The target is an oxidoreductase-like domain-containing protein from Gammaproteobacteria. Its binding site consists mainly of two helical stretches, which the binder, a nanobody, meets with its CDR loops.

Target sequence: MSIKPDRITAMQQIIDAVKAEFPLYQQDTFTCGPDNSCVGCPKKLMDLVDTELQYWQHQLDRGIAPGFDDLNQFGKMCKNVRRALVRNNRITA

Starting nanobody: QLQLVESGGGLVQAGGSMRLSCAASRNILYYVMGWHRQAPGKQRELVAKIYRGDPDYADSVKGRFTISRDNTKNTVYLQMNSLKVEDTAVYYCAAEGSYFGRRYWGQGTQVTVSS

The predicted pose of the binder on its target:
């Protein structure tokens, strides 16, 4: 399709892709190491993504469109988290 | 990894009906689910897709084909009515999480429409 989706649809597509591919609620079988501040920890990343995802899903359910900056920021966060999940062997590329 | 298995294909007379099924190995709720087909010597083409209950069809099949899904069974269906010889093709089930660009394909099921 040459026509881009509106901002509500675009955000819903990001949310849906995350729900389809990320292990948001899987049992945590890993621990952050003693010298790890949990930055990049898969469990912490899933909690962060889930929090932002629930916020935006709530906004979309009420018919509230995200701004383009919101789309870019959430999309970038999800892509960065995906990269970390692949690096930590939690999902395949 | 998401695995897709098609079934229900075979030989049918023109004007007849056939229902294809696509069983998924995991929850399909958040995917764009679709059916594509490829006739010999032709490019694979989208036939129908469904996303969050909103179906979309190729012009050539509108009014004759119906896509549906049963999320509790992780299964997508294609009901094909008023079949024509030109509908003869291998039909492939597809699942797509469009934002990350990941797409999964089934192995295909042959549909042959005889005159």
């Amino acid at each position: 399709m040459s026509i881009k989706p509106d901002r509500i649809t675009a955000m819903q597509q990001i949310i849906d892709a995350v729900k389809a591919e990320f292990p948001l609620y899987q049992q945590d079988t890993f621990t952050c190491g003693p010298d790890n501040s949990c930055v990049g920890c898969p469990k912490k990343l899933m909690d962060l993504v889930d929090t932002e995802l629930q916020y935006w899903q709530h906004q979309l359910d009420r018919g509230i469109a995200p701004g383009f900056d919101d789309l870019n920021q959430f999309g970038k966060m999800c892509k960065n988290v995906r990269r970390a999940l692949v690096r930590n062997n939690r999902i395949t590329a | 990894q998401l695995q897709l298995v098609e079934s229900g294909g075979g030989l049918v007379q023109a004007g007849g009906s056939m229902r294809l099924s696509c069983a998924a190995s995991r929850n399909i709720l958040y995917y764009v689910m679709g059916w594509h087909r490829q006739a010999p010597g032709k490019q694979r083409e989208l036939v129908a897709k469904i996303y969050r209950g909103d179906p979309d069809y190729a012009d050539s099949v509108k009014g004759r084909f119906t896509i549906s899904r049963d999320n509790t069974k992780n299964t997508v269906y294609l009901q094909m009515n008023s079949l024509k010889v030109e509908d003869t093709a291998v039909y492939y089930c597809a699942a797509e999480g469009s934002y990350f660009g990941r797409r999964y394909w089934g192995q295909g099921t042959q549909v042959t429409v005889s005159s």

Every structure and effect on binding described here comes from computation, not experiment. Residues are numbered sequentially along each chain, not by an antibody scheme. Each mutant is made from the baseline, the best nanobody so far.

The first mutant combines Arg52Leu and Tyr99Ile. Arg52, in CDR2, rests against target Gln12 and forms a salt bridge with Asp16. Tyr99, in CDR3, lies against target Ile14, Gly75 and Lys79 and hydrogen-bonds to the Gly75 backbone. The predicted result for binding is a large loss. No reliable complex emerges, plausibly because both a charge pair and a broad ring are gone.

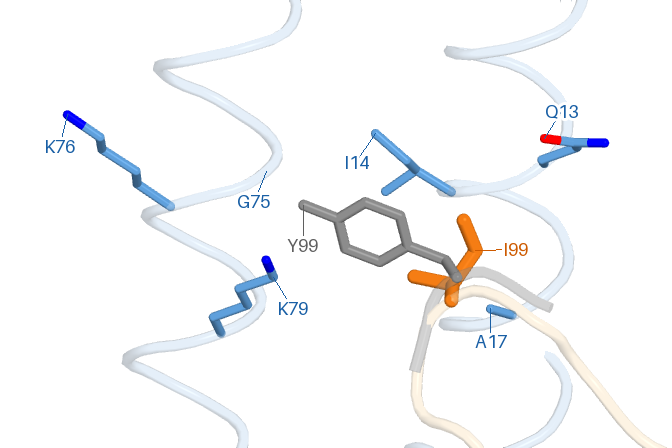
Tyr99Ile is shown with the old side chain gray, the new one orange, and target residues, including Ile14, Gly75 and Lys79, blue. Dashes in these pictures mark polar contacts in a single prediction; the text follows the consensus of the predictions, so the two can differ.

Arg52Gln with Tyr99Leu replaces the same salt bridge partner and ring. What these edits do, in the model, is sharply reduce binding. The nanobody's placement is uncertain. Glutamine is polar but uncharged, and leucine is shorter than tyrosine, so either could be responsible.

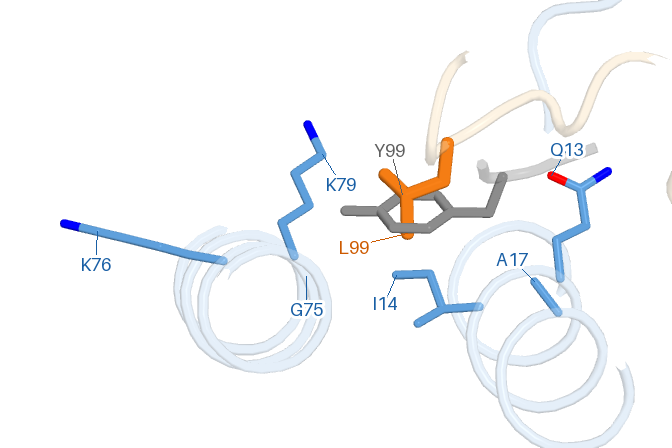
Tyr99Leu is shown beside target Ile14, Gly75 and Lys79.

Tyr31Phe with Tyr99Met alters a CDR1 residue touching target Ala20, along with the ring at target Ile14, Gly75 and Lys79. Under these edits, the interface is expected to become much weaker. No dependable pose results; flexible methionine may be a poor substitute for a rigid ring, though neither edit is isolated.

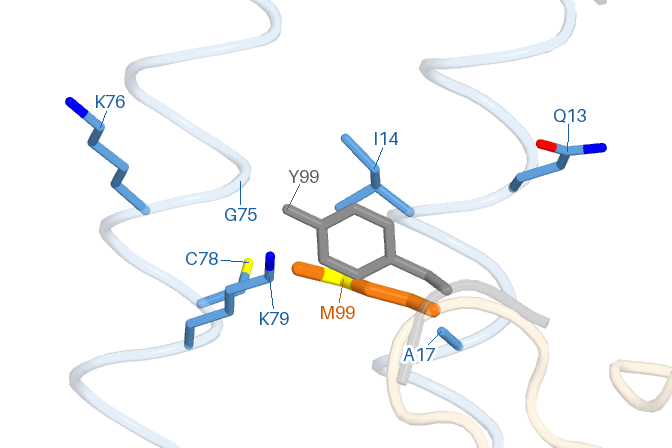
Tyr99Met is shown with target Ile14, Gly75, Cys78 and Lys79.

Tyr30Val is paired with Ser98Asp. Tyr30, in CDR1, covers target Asp16, Lys19 and Ala20, while Ser98, in CDR3, only grazes target Gln13. When both are applied, modelled contact weakens greatly. The binding geometry is unresolved, but lost ring packing or added negative charge near an acidic helix could explain the result.

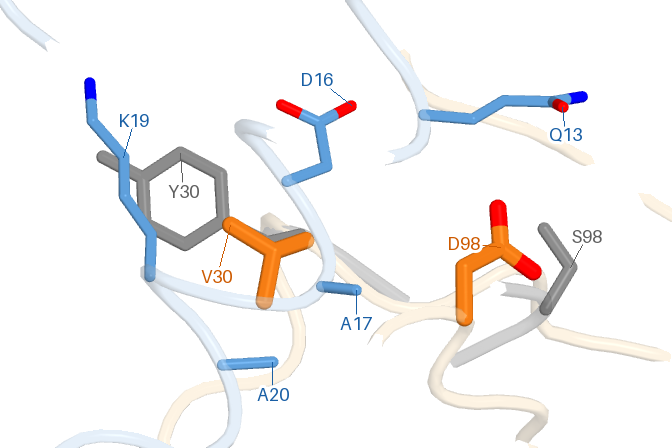
Tyr30Val and Ser98Asp are laid onto the baseline pose near target Gln13, Asp16, Lys19 and Ala20.

Tyr51Ile changes a CDR2 residue that touches target Gln13 and Asp16 and hydrogen-bonds to the latter. The binding prediction is a large loss. No convincing arrangement is found, perhaps because isoleucine offers neither the ring nor a hydrogen-bond donor.

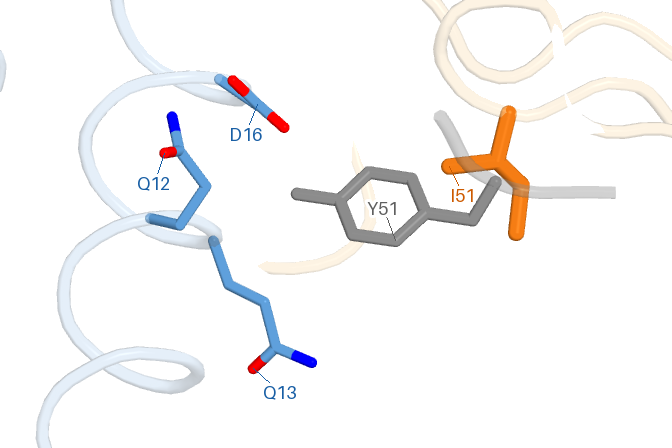
Tyr51Ile is shown with target Gln12, Gln13 and Asp16.

Tyr31Phe with Ser98Thr edits the ring on target Ala20 and the serine at the edge of target Gln13. Their computed effect is to boost binding, and this mutant becomes the baseline. Phe31 keeps the Ala20 contact, Thr98 packs against Gln13 and bonds to its backbone, and binder Arg26 gains a hydrogen bond to the Ala20 backbone. Threonine's extra methyl may help seat the loop, but the credit belongs to the pair.

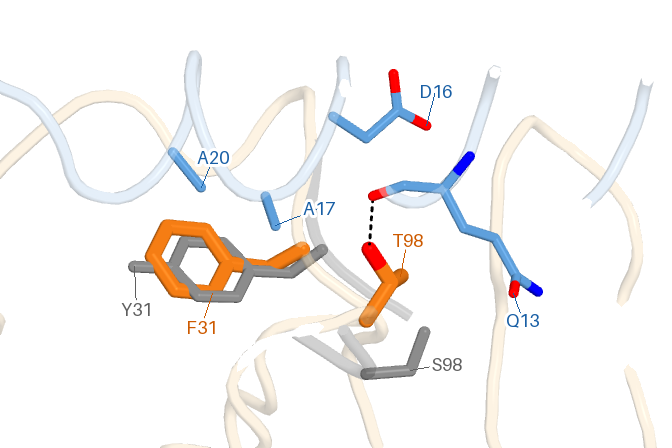
Ser98Thr and Tyr31Phe are shown with target Gln13, Asp16, Ala17 and Ala20.

Gly97Ala adds a methyl group where CDR3 scarcely reaches target Glu21. Under this edit, the predicted interface becomes stronger, and the baseline takes it on. Ala97 nestles against target Ala17 and Glu21, and that glutamate also gains packing from binder Arg102 and a hydrogen bond from binder Tyr104. Filling a small gap apparently outweighs the loss of Thr98's contacts with target Gln13 and of Arg102's bond to the target Thr92 backbone.

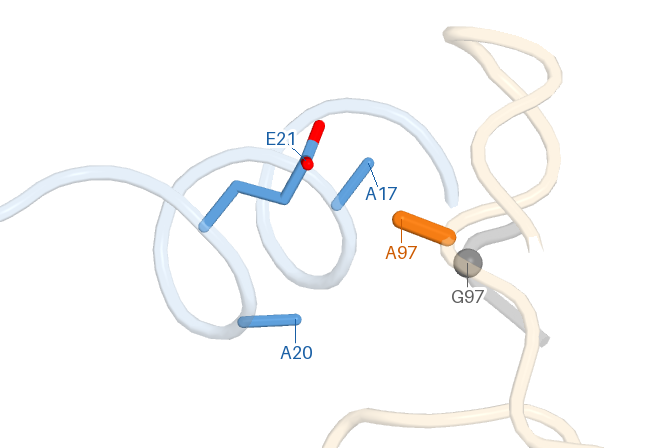
Gly97Ala is shown with target Ala17, Ala20 and Glu21.

Arg52Lys swaps one positive residue for another at target Gln12 and Asp16. When it is applied, contact is expected to weaken severely. The complex cannot be modelled with confidence, which suggests that charge is not enough and that arginine's reach or forked guanidinium group matters.

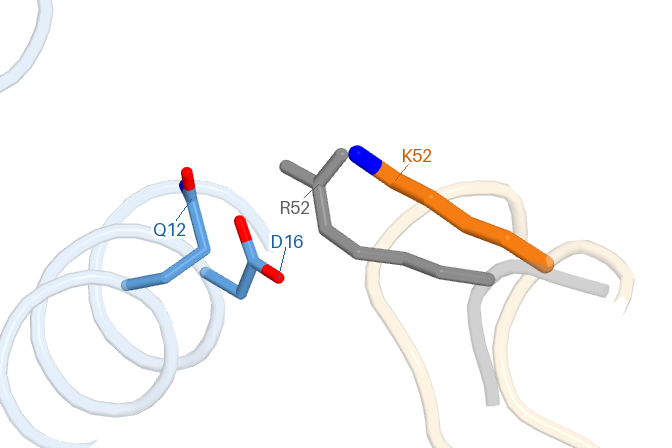
Arg52Lys is laid onto the baseline pose beside target Gln12 and Asp16.

Tyr99Val puts a small branched residue in place of the ring spanning target Ile14, Gly75 and Lys79. The computed verdict on binding is a large loss. Val99 touches target Gln13, Ile14 and Ala17, all on one helix, so it seems too short to bridge to the other.

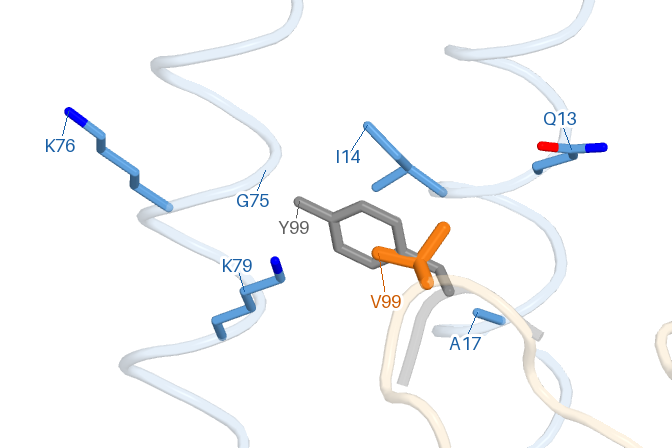
Tyr99Val is shown with target Gln13, Ile14, Ala17, Gly75 and Lys79.

Ala97Phe enlarges the side chain facing target Ala17 and Glu21. What it does is cut predicted binding drastically. No trustworthy pose remains; the space probably accommodates a methyl but not a ring.

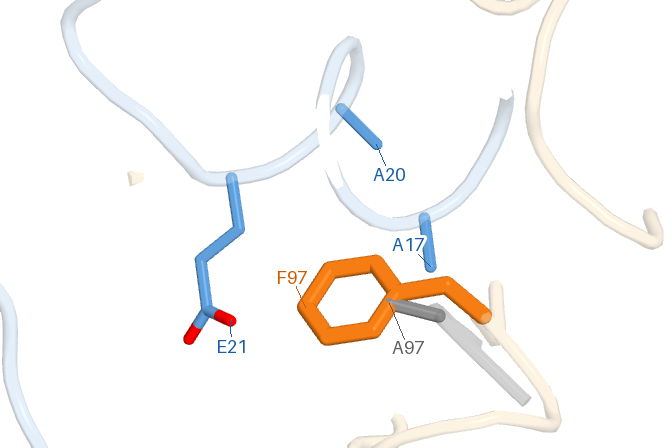
Ala97Phe is shown with target Ala17, Ala20 and Glu21.

Tyr51His exchanges the ring that contacts target Gln13 and bonds to Asp16 for a smaller one. Under this edit, the modelled interface becomes weaker. His51 retains the Gln13 contact and the hydrogen bond but no longer packs against Asp16, and binder Tyr104 loses its bond to target Glu21. Histidine seems to do part of tyrosine's job, which would explain a milder loss than with isoleucine.

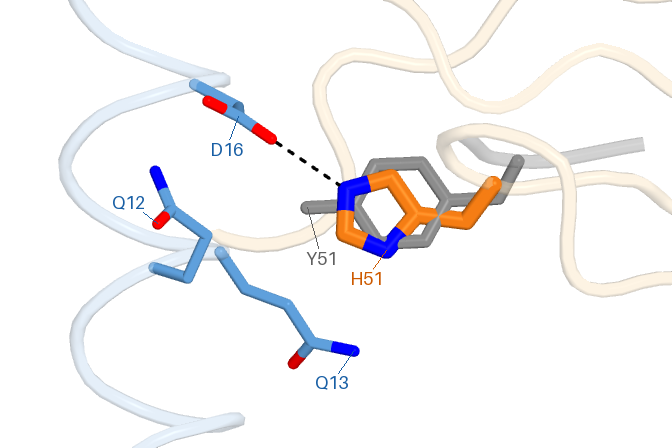
Tyr51His is shown with target Gln12, Gln13 and Asp16.

Arg102Ile replaces a CDR3 residue that touches target Glu21 and Ala93, hydrogen-bonds to Thr92 and sits near the like-charged Arg82. When it is applied, predicted binding stays about the same, and the baseline stands. Ile102 leans on target Glu21 and Arg82, while Glu21 gains a salt bridge from binder Arg26 and packing from binder Tyr104. These gains and the relief of repulsion may only offset the contacts given up.

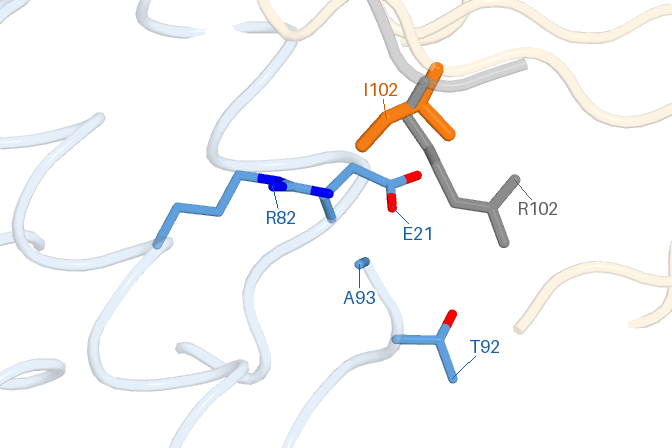
Arg102Ile is shown with target Glu21, Arg82, Thr92 and Ala93.

Arg102Ser trades that same arginine, beside target Glu21 and Arg82, for a small polar residue. The binding prediction is a gain, and the edit joins the baseline. Ser102 hydrogen-bonds to both charged residues, binder Phe31 and Tyr104 now pack against Glu21, and Thr98 regains its bond to the target Gln13 backbone. Since isoleucine also removes the charge, the advantage likely lies in serine's hydroxyl or small size.

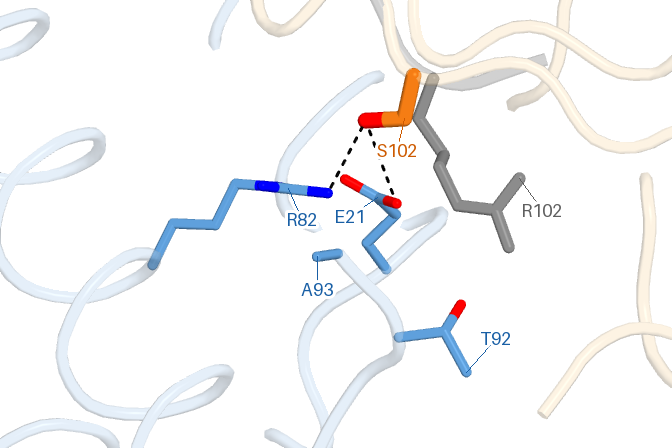
Arg102Ser is shown with target Glu21, Arg82, Thr92 and Ala93.

Tyr30Trp comes with Phe100Glu. Tyr30 lies over target Asp16, Lys19 and Ala20, and Phe100, in CDR3, sits among target Ala17, Val18, Phe22, Cys78, Lys79 and Arg82. Their modelled effect is to reduce binding steeply. No clear docking position is found. Burying a charge in a largely nonpolar pocket is probably costly, though tryptophan's bulk may contribute.

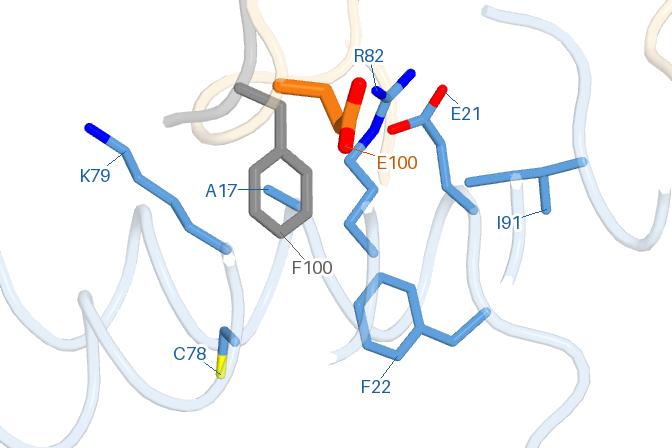
Phe100Glu is laid onto the baseline pose among target Ala17, Phe22, Cys78, Lys79 and Arg82.

Tyr99Asn with Phe100Val replaces both CDR3 rings that span the target's two helices. Under these edits, the computed interface becomes far weaker. The new contacts are uncertain, but two short side chains presumably leave much of that surface uncovered.

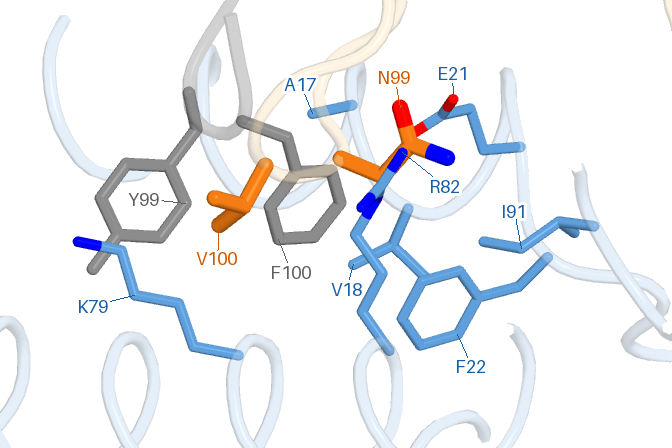
Phe100Val and Tyr99Asn are laid onto the baseline pose near target Ala17, Val18, Phe22, Lys79 and Arg82.

Arg52Lys with Tyr99Arg alters the salt bridge to target Asp16 and the ring against target Ile14, Gly75 and Lys79. When both are applied, contact is predicted to weaken greatly. No credible pose appears. Arg52Lys is already damaging alone, so any added cost of arginine near target Lys79 cannot be separated out.

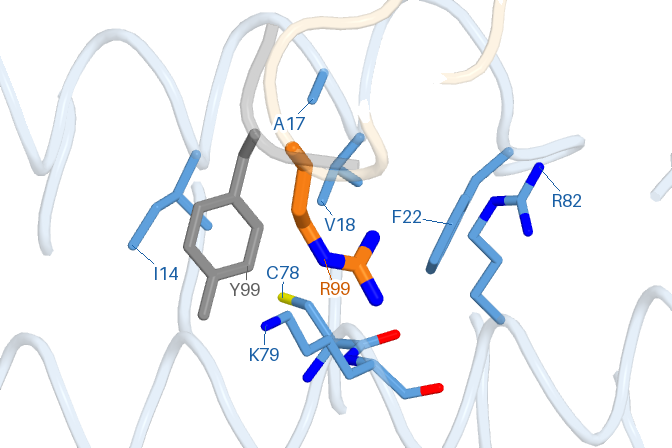
Tyr99Arg is laid onto the baseline pose near target Ile14, Cys78, Lys79 and Arg82.

Thr98Ile changes the residue that touches target Gln13 and bonds to its backbone. The forecast for binding is essentially no change, so the baseline keeps threonine. Ile98 still contacts Gln13 without the hydrogen bond, and its larger nonpolar surface may compensate.

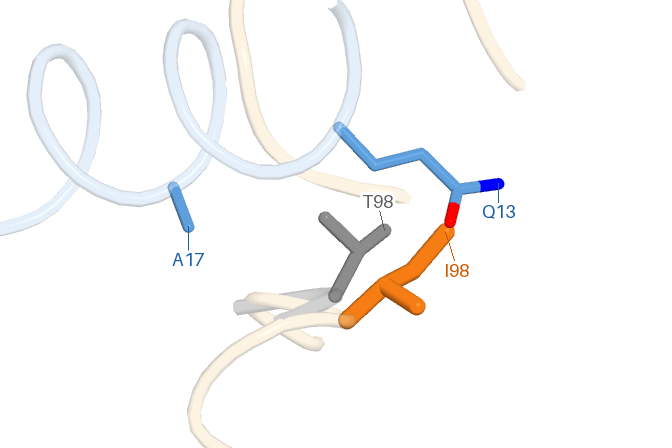
Thr98Ile is shown with target Gln13 and Ala17.

The best design of the series carries Tyr31Phe, Gly97Ala, Ser98Thr and Arg102Ser. It ranks far above the start in predicted binding, with a confidently modelled interface.

Final nanobody: QLQLVESGGGLVQAGGSMRLSCAASRNILYFVMGWHRQAPGKQRELVAKIYRGDPDYADSVKGRFTISRDNTKNTVYLQMNSLKVEDTAVYYCAAEATYFGSRYWGQGTQVTVSS

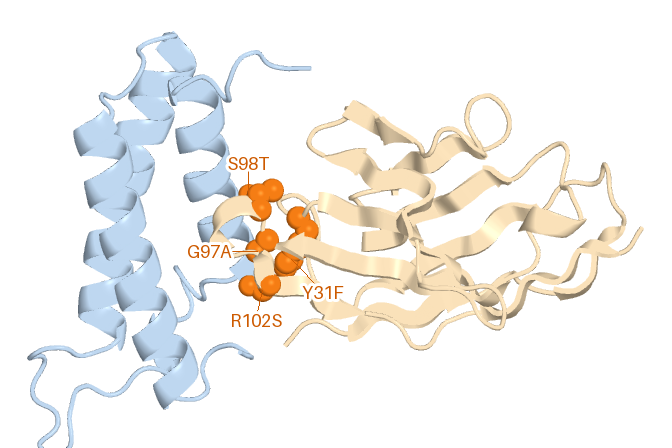
The whole final complex is shown with the target pale blue, the binder pale orange, and side chains that differ from the start as orange spheres.

Against this target, the predictions favor aromatic rings at binder positions 99 and 100 to span the two helices, with Tyr51 and Arg52 holding target Asp16. Tyr30 and Phe31 cover the surface around target Ala20, although positions 30, 31 and 100 are only tested in paired edits. Near target Glu21, small residues are preferred: alanine at binder position 97 for packing, and serine at 102 to link Glu21 with target Arg82. Binder position 98 accepts either threonine or isoleucine. The predictions disfavor bulk at 97, lysine at 52, smaller side chains at 51 and 99 and, more tentatively, a charge in the pocket that holds Phe100.